Engineer: The target is an ABM domain-containing protein from a candidate phylum of bacteria, though this sequence may be just one domain. The site is a mostly helical surface, and the binder is a nanobody, numbered sequentially along its chain.

Target: MKTPMFASIRKYSGAPTLVEELVKRQDEIKSLLGPIRGFHAYYLLKSSDGALSMTVCEDRAGVEESNRVAATWLKDKLPTFANRAPEITIGELQIHLNGQPVTINA

Starting nanobody: QVQLVESGGGLVQAGGSLRLSCAASGFTSRILPFWWYRQAPGKEREWVAAIQVSGGGTWYADSVKGRFTISRDNAKNTVYLQMNSLKPEDTAVYYCNVLVMDRNGDYSFYWGQGTQVTVSA

Folding the sequences together gives this model.
Amino acid sequence: MKTPMFASIRKYSGAPTLVEELVKRQDEIKSLLGPIRGFHAYYLLKSSDGALSMTVCEDRAGVEESNRVAATWLKDKLPTFANRAPEITIGELQIHLNGQPVTINA
Amino acid sequence: QVQLVESGGGLVQAGGSLRLSCAASGFTSRILPFWWYRQAPGKEREWVAAIQVSGGGTWYADSVKGRFTISRDNAKNTVYLQMNSLKPEDTAVYYCNVLVMDRNGDYSFYWGQGTQVTVSA
């Protein structure tokens, strides 16, 4: 039994303060993406000139929906960052490995 | 097509309560979240709370956690914001906002006209 997961990577260039604005709105973003059917995970990375985000869903339709929802949200809520579309890469997730929890010492 | 009508705003003393309503109509698909935002004079609009159409998810801004409760009556297509322990800092125009998917699979946000909430010291 296998359900291939998909990831969409969105690269935002020329947007050095976008990550800061998105981090402020973390719970709002959770409320936006969480309802997407098959939504699994969201990651936001700070890059040298902007941001890179990755959304993982249980199927390709979910990540494609996340791209439309993210673009619509950005245009409505942070329009100064919506003037350049991100570079989008979609792929089937082939390897997913979890690390170990960090051991906390007293 | 999609219409959002807020109501329930008014003047209230600090420590008081108000319940806002957002009545929604004109949808072709209904499985979408609702948001409340507010905007005080001279400030940027800020997010307050959200509710998922199904599955019961609710989310709150830190400034209102424990004081505000968002809820939904699916039969009436209405979302509520119960605001308790109100503070002067809660004074703002409150807007409801919804994300709607059309028949082509395209998403759009819709905004209500807003309702004024004024909290006096």

How do they meet?

Analyst: Structures and outcomes here are all computed, with each sequence change judged from a predicted interface and nothing measured. The nanobody's Trp35, Tyr37, Trp47 and Trp59 cover the target's helix from Asp27 to Leu32, while its Pro33 and Gln52 meet the target's Pro35 in the following loop. CDR3 and the adjoining Trp111 lie along a target helix from Glu65 to Lys77. This design is our first baseline.

Engineer: Does the variant with W35Y and F109N hold on to the target more tightly?

Analyst: Seemingly not; its predicted grip loosens greatly. In the baseline, Trp35 in CDR1 hydrogen-bonds to the target's Ser31 and rests against Leu32, while Phe109 in CDR3 covers the target's Thr72, Trp73 and Asp76. The variant has no reliable placement, so its contacts are unknown. Shrinking both aromatic side chains may remove too much buried surface.

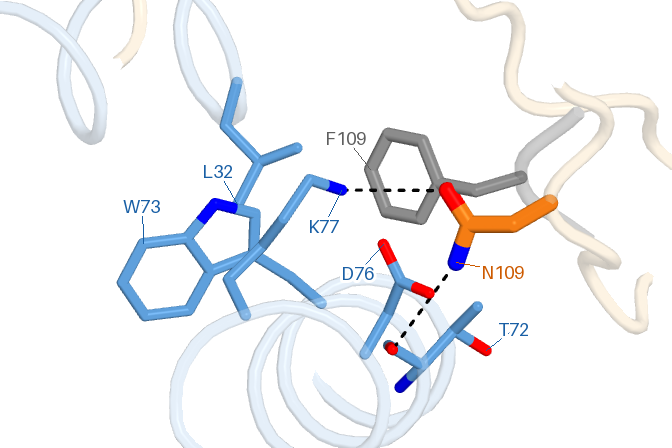
F109N beside the target's Thr72, Trp73 and Asp76, with the old side chain gray, the new one orange and target residues blue. Throughout, dashed lines are the polar contacts of just the one model drawn; the text goes by what most predictions agree on, which may be fewer bonds.

Engineer: Is W35L with F109N neutral as far as binding goes?

Analyst: No, it's predicted to be detrimental. Leucine cannot make tryptophan's hydrogen bond to the target's Ser31, and asparagine again replaces a ring with a small polar group. The setback is milder than with Tyr35, but with another uncertain pose, contacts cannot say why.

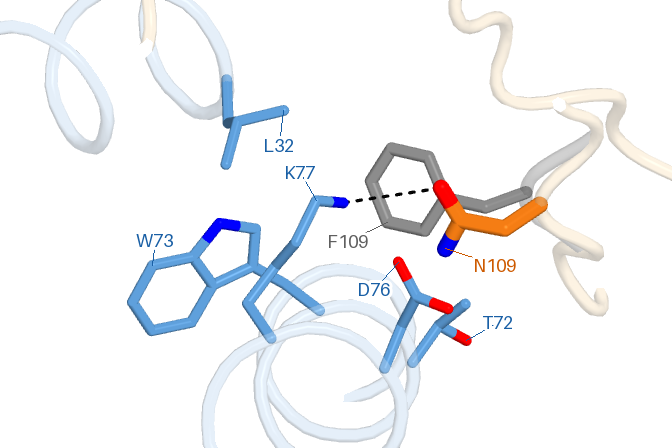
F109N with the target's Leu32, Thr72, Trp73, Asp76 and Lys77.

Engineer: Would A50N, L99I and F109Y together hurt the binder's grip?

Analyst: Yes, they would sharply weaken predicted binding. Ala50 in CDR2 grazes the target's Ser31, and Leu99 in CDR3 leans on its Val69. No dependable pose emerges. A larger residue at 50, altered branching at 99 or an added hydroxyl at 109 could each disturb a close fit.

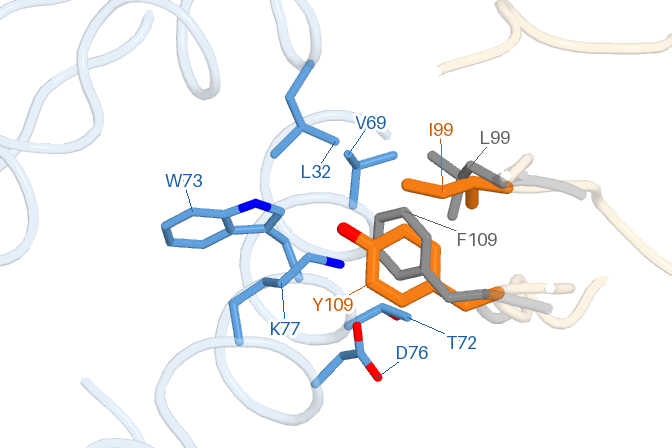
F109Y and L99I near the target's Val69, Thr72 and Trp73.

Engineer: Tag the variant with W35F and L99E as better, worse or tie.

Analyst: Worse by far, in the prediction, and its position is unresolved. Phe35 lacks the hydrogen-bond donor that served the target's Ser31. Glu99 puts a charge where leucine met the target's nonpolar Val69, which may be costly to bury.

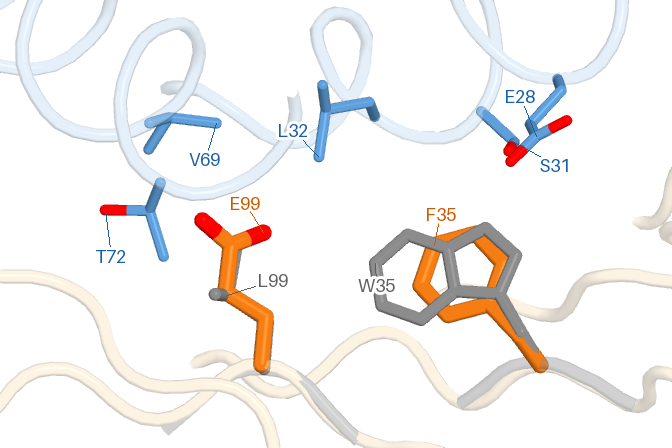
L99E and W35F laid onto the earlier design's pose, with the target's Ser31, Leu32 and Val69.

Engineer: Would the variant with G57R and S108K bind weaker than the baseline, or stronger?

Analyst: Stronger, the prediction suggests. Gly57 in CDR2 had no consistent partner, whereas arginine reaches the backbone of the target's Gly34 with a hydrogen bond. Position 108 in CDR3 only brushes the target's Thr72, before and after. Salt bridges also appear from the binder's Arg30 and Glu44 to the target's Glu65 and Arg25, respectively. These added polar links may explain the gain, and both substitutions enter the baseline.

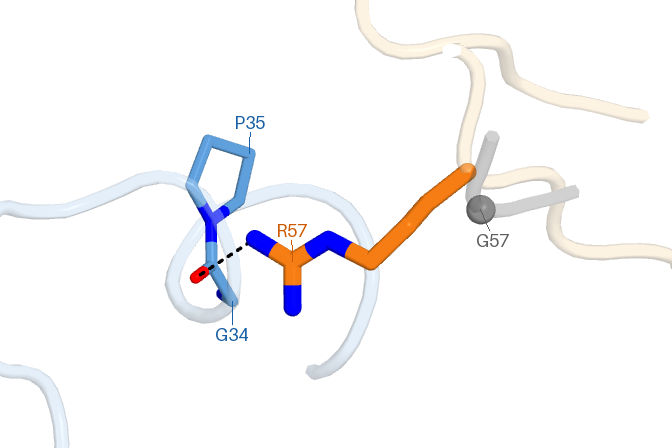
G57R beside the target's Gly34 and Pro35.

Engineer: Do G105T and Y107L, both in CDR3, tighten the hold?

Analyst: Seemingly not; the predicted grip stays similar. Leu107 keeps tyrosine's contact with the target's Arg68, Val69 and Thr72, but loses Glu65 and its hydrogen bond. Thr105 settles against Arg68, which glycine hardly reached. Loss and gain may cancel, and the baseline stands.

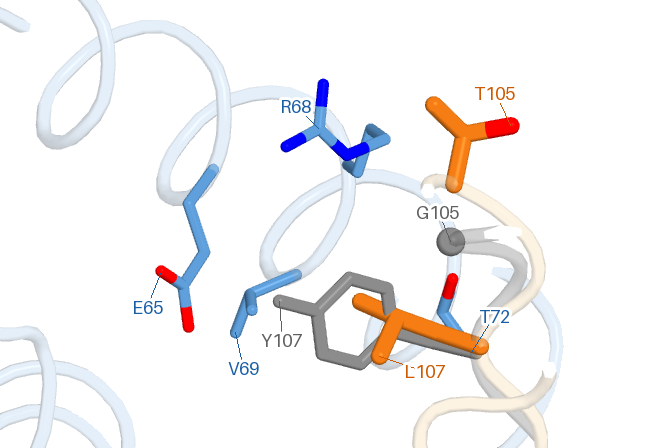
Y107L and G105T with the target's Glu65, Arg68, Val69 and Thr72.

Engineer: Is M101R with Y107I a neutral change?

Analyst: No, it's predicted to be beneficial. Met101 in CDR3 had no stable contact, but Arg101 forms a salt bridge with the target's Glu65, despite the like charge of Arg68 nearby. Ile107 gives up Glu65 and still covers the target's Arg68, Val69 and Thr72. The binder's Arg30 loses its bridge, and Leu99 eases off Val69. Pairing the charge from 101 while 107 supplies nonpolar surface may suit this helix. Both substitutions carry forward.

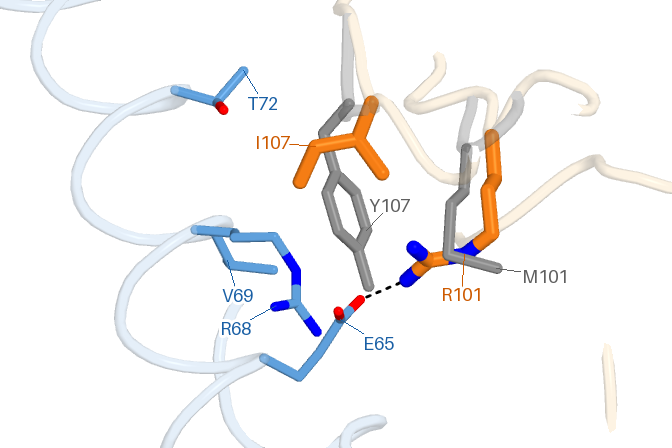
Y107I and M101R with the target's Glu65, Arg68, Val69 and Thr72.

Engineer: Would R57K with F109L hurt the grip?

Analyst: Yes, predicted binding weakens. Arg57 is only lightly touching the target's Gly34 in this baseline, and lysine loses even that. Leu109 retains the target's Thr72 and Asp76 but not Trp73. The binder's Leu99 regains Val69, and its backbone at 105 and 107 hydrogen-bonds to Arg68 and Thr72, apparently without making up for the losses.

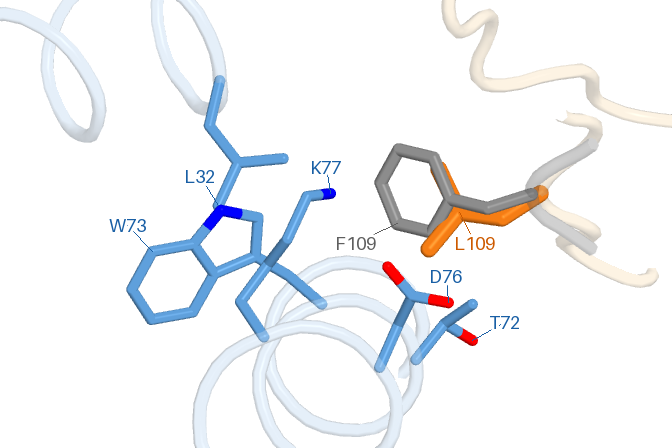
F109L with the target's Thr72, Trp73 and Asp76.

Engineer: Better, worse or tie for L99Y with F109I?

Analyst: Worse, as modelled. Ile109 also loses the target's Trp73. Tyr99 goes well beyond leucine's faint contacts, lying against the target's Thr72 and Trp73 and hydrogen-bonding to Asp76 and Lys77. The binder's Tyr37 bonds to Lys77 too. These gains don't explain the decline, though they may be poor substitutes for a ring at 109.

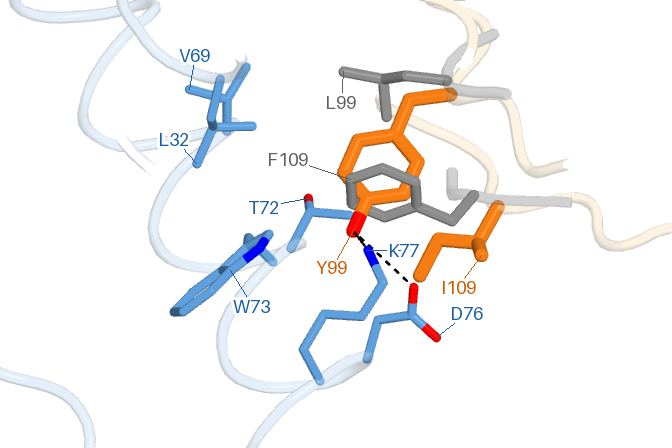
F109I and L99Y near the target's Thr72, Trp73, Asp76 and Lys77.

Engineer: Would A50L, L99I and R101K make binding weaker or stronger?

Analyst: Much weaker, by the prediction, with no trustworthy pose. Leu50 adds bulk beside the target's Ser31, and Ile99 changes shape near its Val69. Lys101 keeps the charge but lacks the forked tip of the arginine that bridged to Glu65. Their effects cannot be separated.

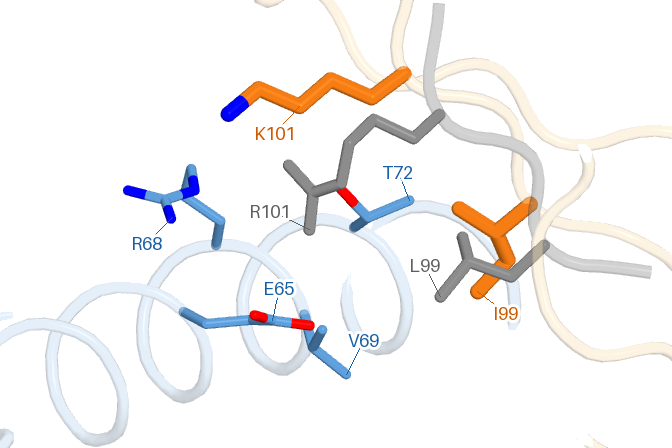
R101K and L99I near the target's Glu65, Arg68 and Val69.

Engineer: Does the variant with N97V and K108D hold on more tightly?

Analyst: Seemingly not; the modelled grip is far looser. Asn97 in CDR3 hydrogen-bonds to the target's Lys77, which valine's side chain cannot do, and the binder's Trp111 loses its contact with Lys77 as well. Asp108 skims the target's Thr72 just as lysine did. Losing hold of Lys77 is a plausible cause, though the charge reversal could contribute.

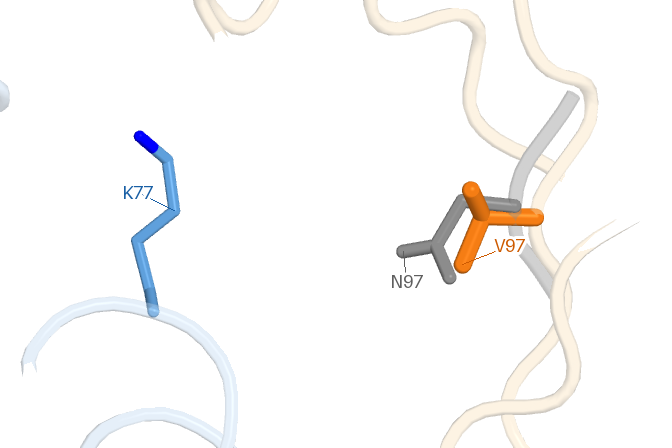
N97V beside the target's Lys77.

Engineer: Is L99R with I107M neutral for binding?

Analyst: No, it's predicted to be highly detrimental, and the binder cannot be placed reliably. Arg99 brings a long, charged side chain near the target's Val69 and Thr72. Met107 is more flexible than the isoleucine that covered those residues and Arg68. Either could spoil the fit.

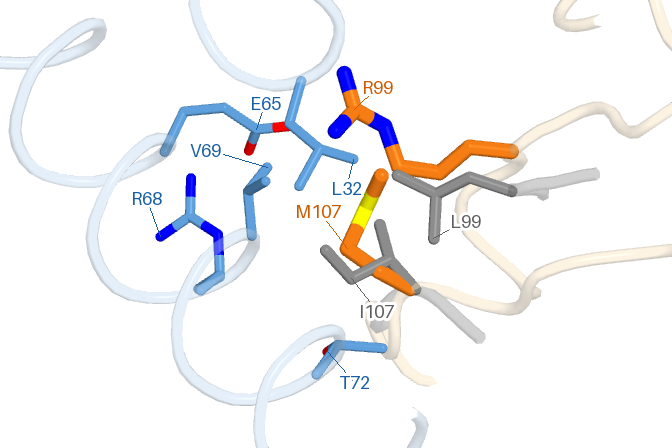
I107M and L99R near the target's Arg68, Val69 and Thr72.

Engineer: Would Q52F with I107K hurt the grip?

Analyst: Yes, the predicted loss is large. Phe52 in CDR2 meets the target's Pro35, as glutamine did. Lys107 gains a salt bridge to the target's Glu65 but abandons Arg68, Val69 and Thr72. Since the binder's Arg101 already pairs with Glu65 in the baseline, that looks a poor trade, although Phe52 may share the blame.

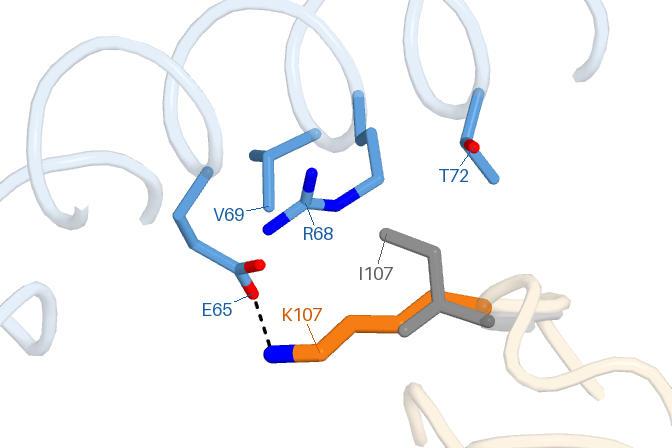
I107K with the target's Glu65, Arg68, Val69 and Thr72.

Engineer: How would you tag W59Q with R101H: better, worse or tie?

Analyst: Worse, by a wide predicted margin. Trp59 in CDR2 spans the target's Lys30, Ser31, Gly34 and Pro35, while glutamine keeps only Ser31. His101, shorter than arginine and usually uncharged, loses the bridge to the target's Glu65. The binder's Trp35 leans onto Ser31, but its Pro33 leaves Pro35. Both parts of the site appear to suffer.

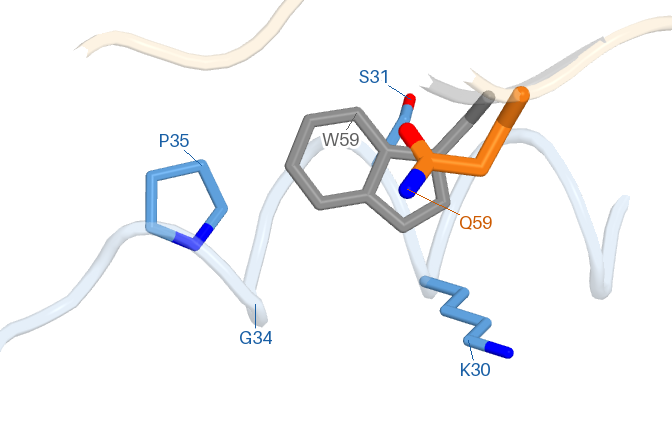
W59Q with the target's Lys30, Ser31, Gly34 and Pro35.

Engineer: Would the variant with R57N and F109R bind weaker or stronger?

Analyst: Far weaker, the prediction suggests, with no settled pose. Asn57 may be too short to reach the target's Gly34. Arg109 could in principle pair with the target's Asp76, but it removes the phenyl ring against Trp73, as several other losing variants do.

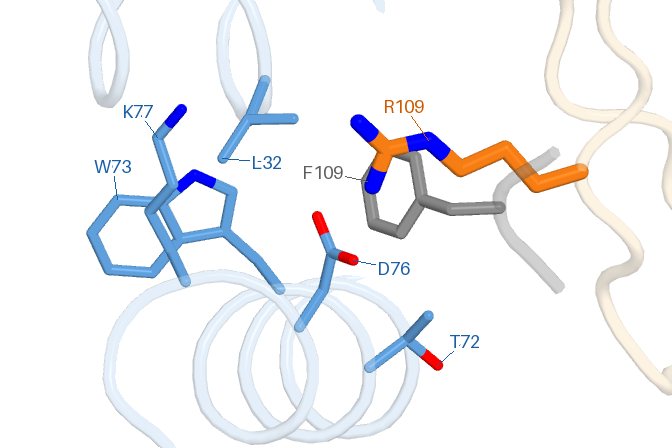
F109R near the target's Thr72, Trp73 and Asp76.

Engineer: Do N97S, L99E and R101Y give a tighter hold?

Analyst: Seemingly not; the predicted grip loosens drastically, and the new contacts cannot be read. Ser97 is shorter than the asparagine that reached the target's Lys77, Glu99 places a charge near its Val69, and Tyr101 cannot form a salt bridge with its Glu65. Any of these could matter.

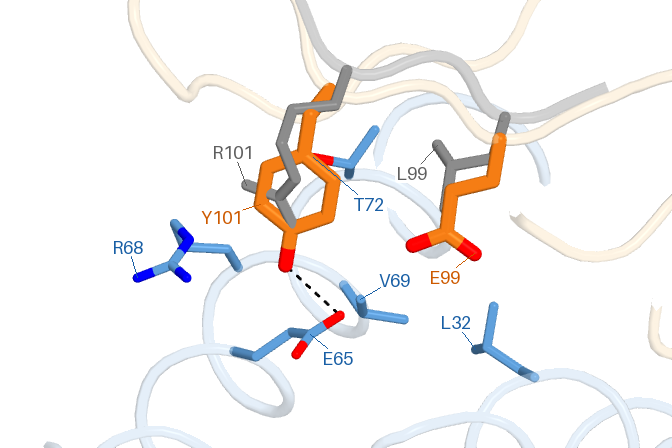
R101Y and L99E near the target's Glu65, Arg68 and Val69.

Engineer: Is S54A with I107L a neutral change?

Analyst: No, the prediction finds it beneficial. Position 54 in CDR2 has no lasting target contact either way, and Leu107 covers the target's Arg68, Val69 and Thr72, as isoleucine did. The contacts don't explain the gain, which may reflect subtler fit or loop shape. Both substitutions join the baseline.

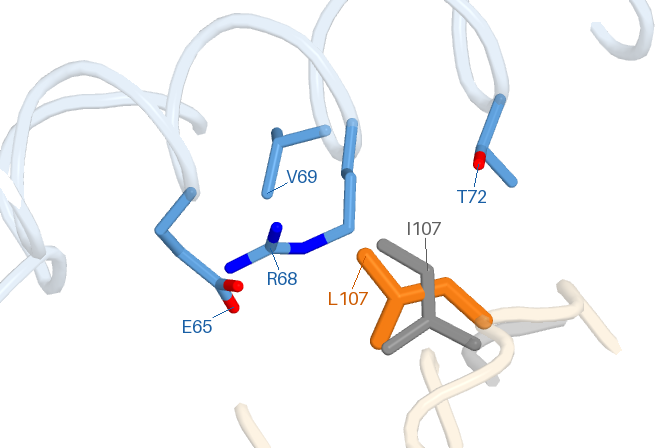
I107L with the target's Arg68, Val69 and Thr72.

Engineer: Would P33M with L107T hurt the grip?

Analyst: No, predicted binding holds steady. Met33 in CDR1 rests against the target's Pro35, as proline did. Thr107 gives up the target's Arg68 and Val69 but stays on Thr72 and adds a hydrogen bond to it, which may compensate. The baseline is unchanged.

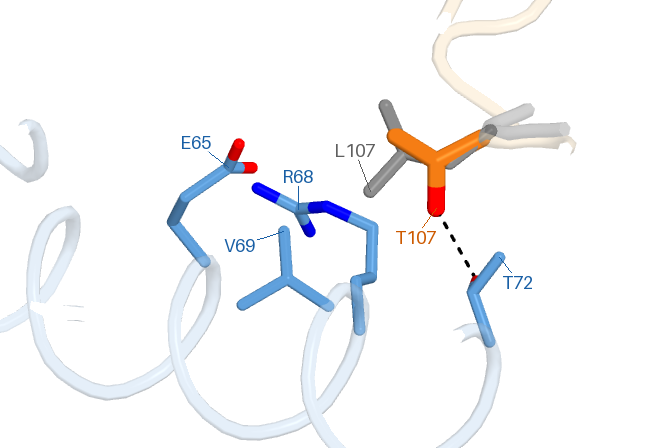
L107T with the target's Arg68, Val69 and Thr72.

Engineer: Tag P33S, Q52S and N104G together as better, worse or tie.

Analyst: Better, as predicted, and all three are kept. Ser33 lets go of the target's Pro35, while Ser52 still touches it but loses glutamine's hydrogen bond to its backbone. Position 104 in CDR3 stays out of steady contact. The binder's Trp35 gains the target's Glu28 and loses its hydrogen bond to Ser31, a residue that the binder's Trp47 also leaves. These contacts don't account for the improvement; smaller side chains may let the loops settle differently.

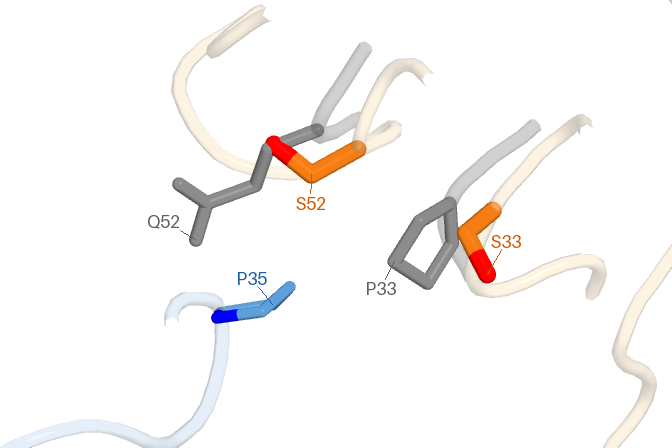
Q52S and P33S beside the target's Pro35.

Engineer: Which design comes out best overall?

Analyst: That one, with a confidently modelled interface and predicted binding far better than the start's. It carries P33S, Q52S, S54A, G57R, M101R, N104G, Y107L and S108K.

Final nanobody: QVQLVESGGGLVQAGGSLRLSCAASGFTSRILSFWWYRQAPGKEREWVAAISVAGGRTWYADSVKGRFTISRDNAKNTVYLQMNSLKPEDTAVYYCNVLVRDRGGDLKFYWGQGTQVTVSA

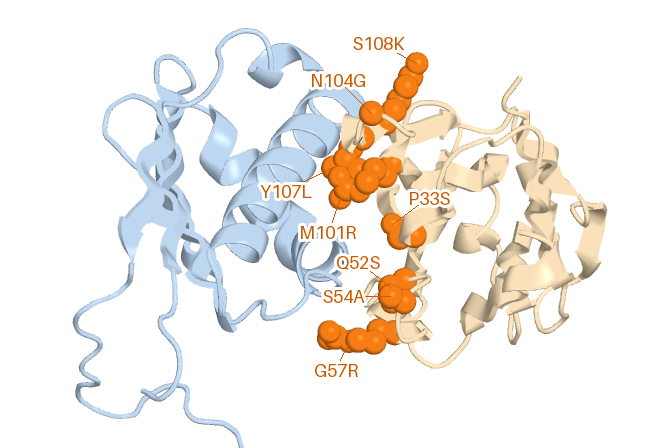
The whole final complex, with the target pale blue, the binder pale orange and side chains that differ from the start as orange spheres.

Engineer: What does this target want from a binder?

Analyst: Substitutions always came in groups, so single positions are inferences. The predictions favor broad aromatic cover: the binder's Trp35, Tyr37, Trp47 and Trp59 over the target's Asp27 to Pro35, and its Phe109 against the target's Trp73. Around these, they favor polar links from the binder's Arg101 to the target's Glu65, Asn97 to Lys77, Trp111 to Asp76, Tyr37 to Glu28, Glu44 to Arg25 and Arg57 to the Gly34 backbone.

At binder position 107, they favor leucine across the target's Arg68, Val69 and Thr72, with some tolerance for isoleucine or threonine. Small residues suffice at 33 and 52. They disfavor lysine at 107, enlarging Ala50, and replacing Trp35, Trp59, Asn97, Leu99, Arg101 or Phe109, even with close chemical relatives.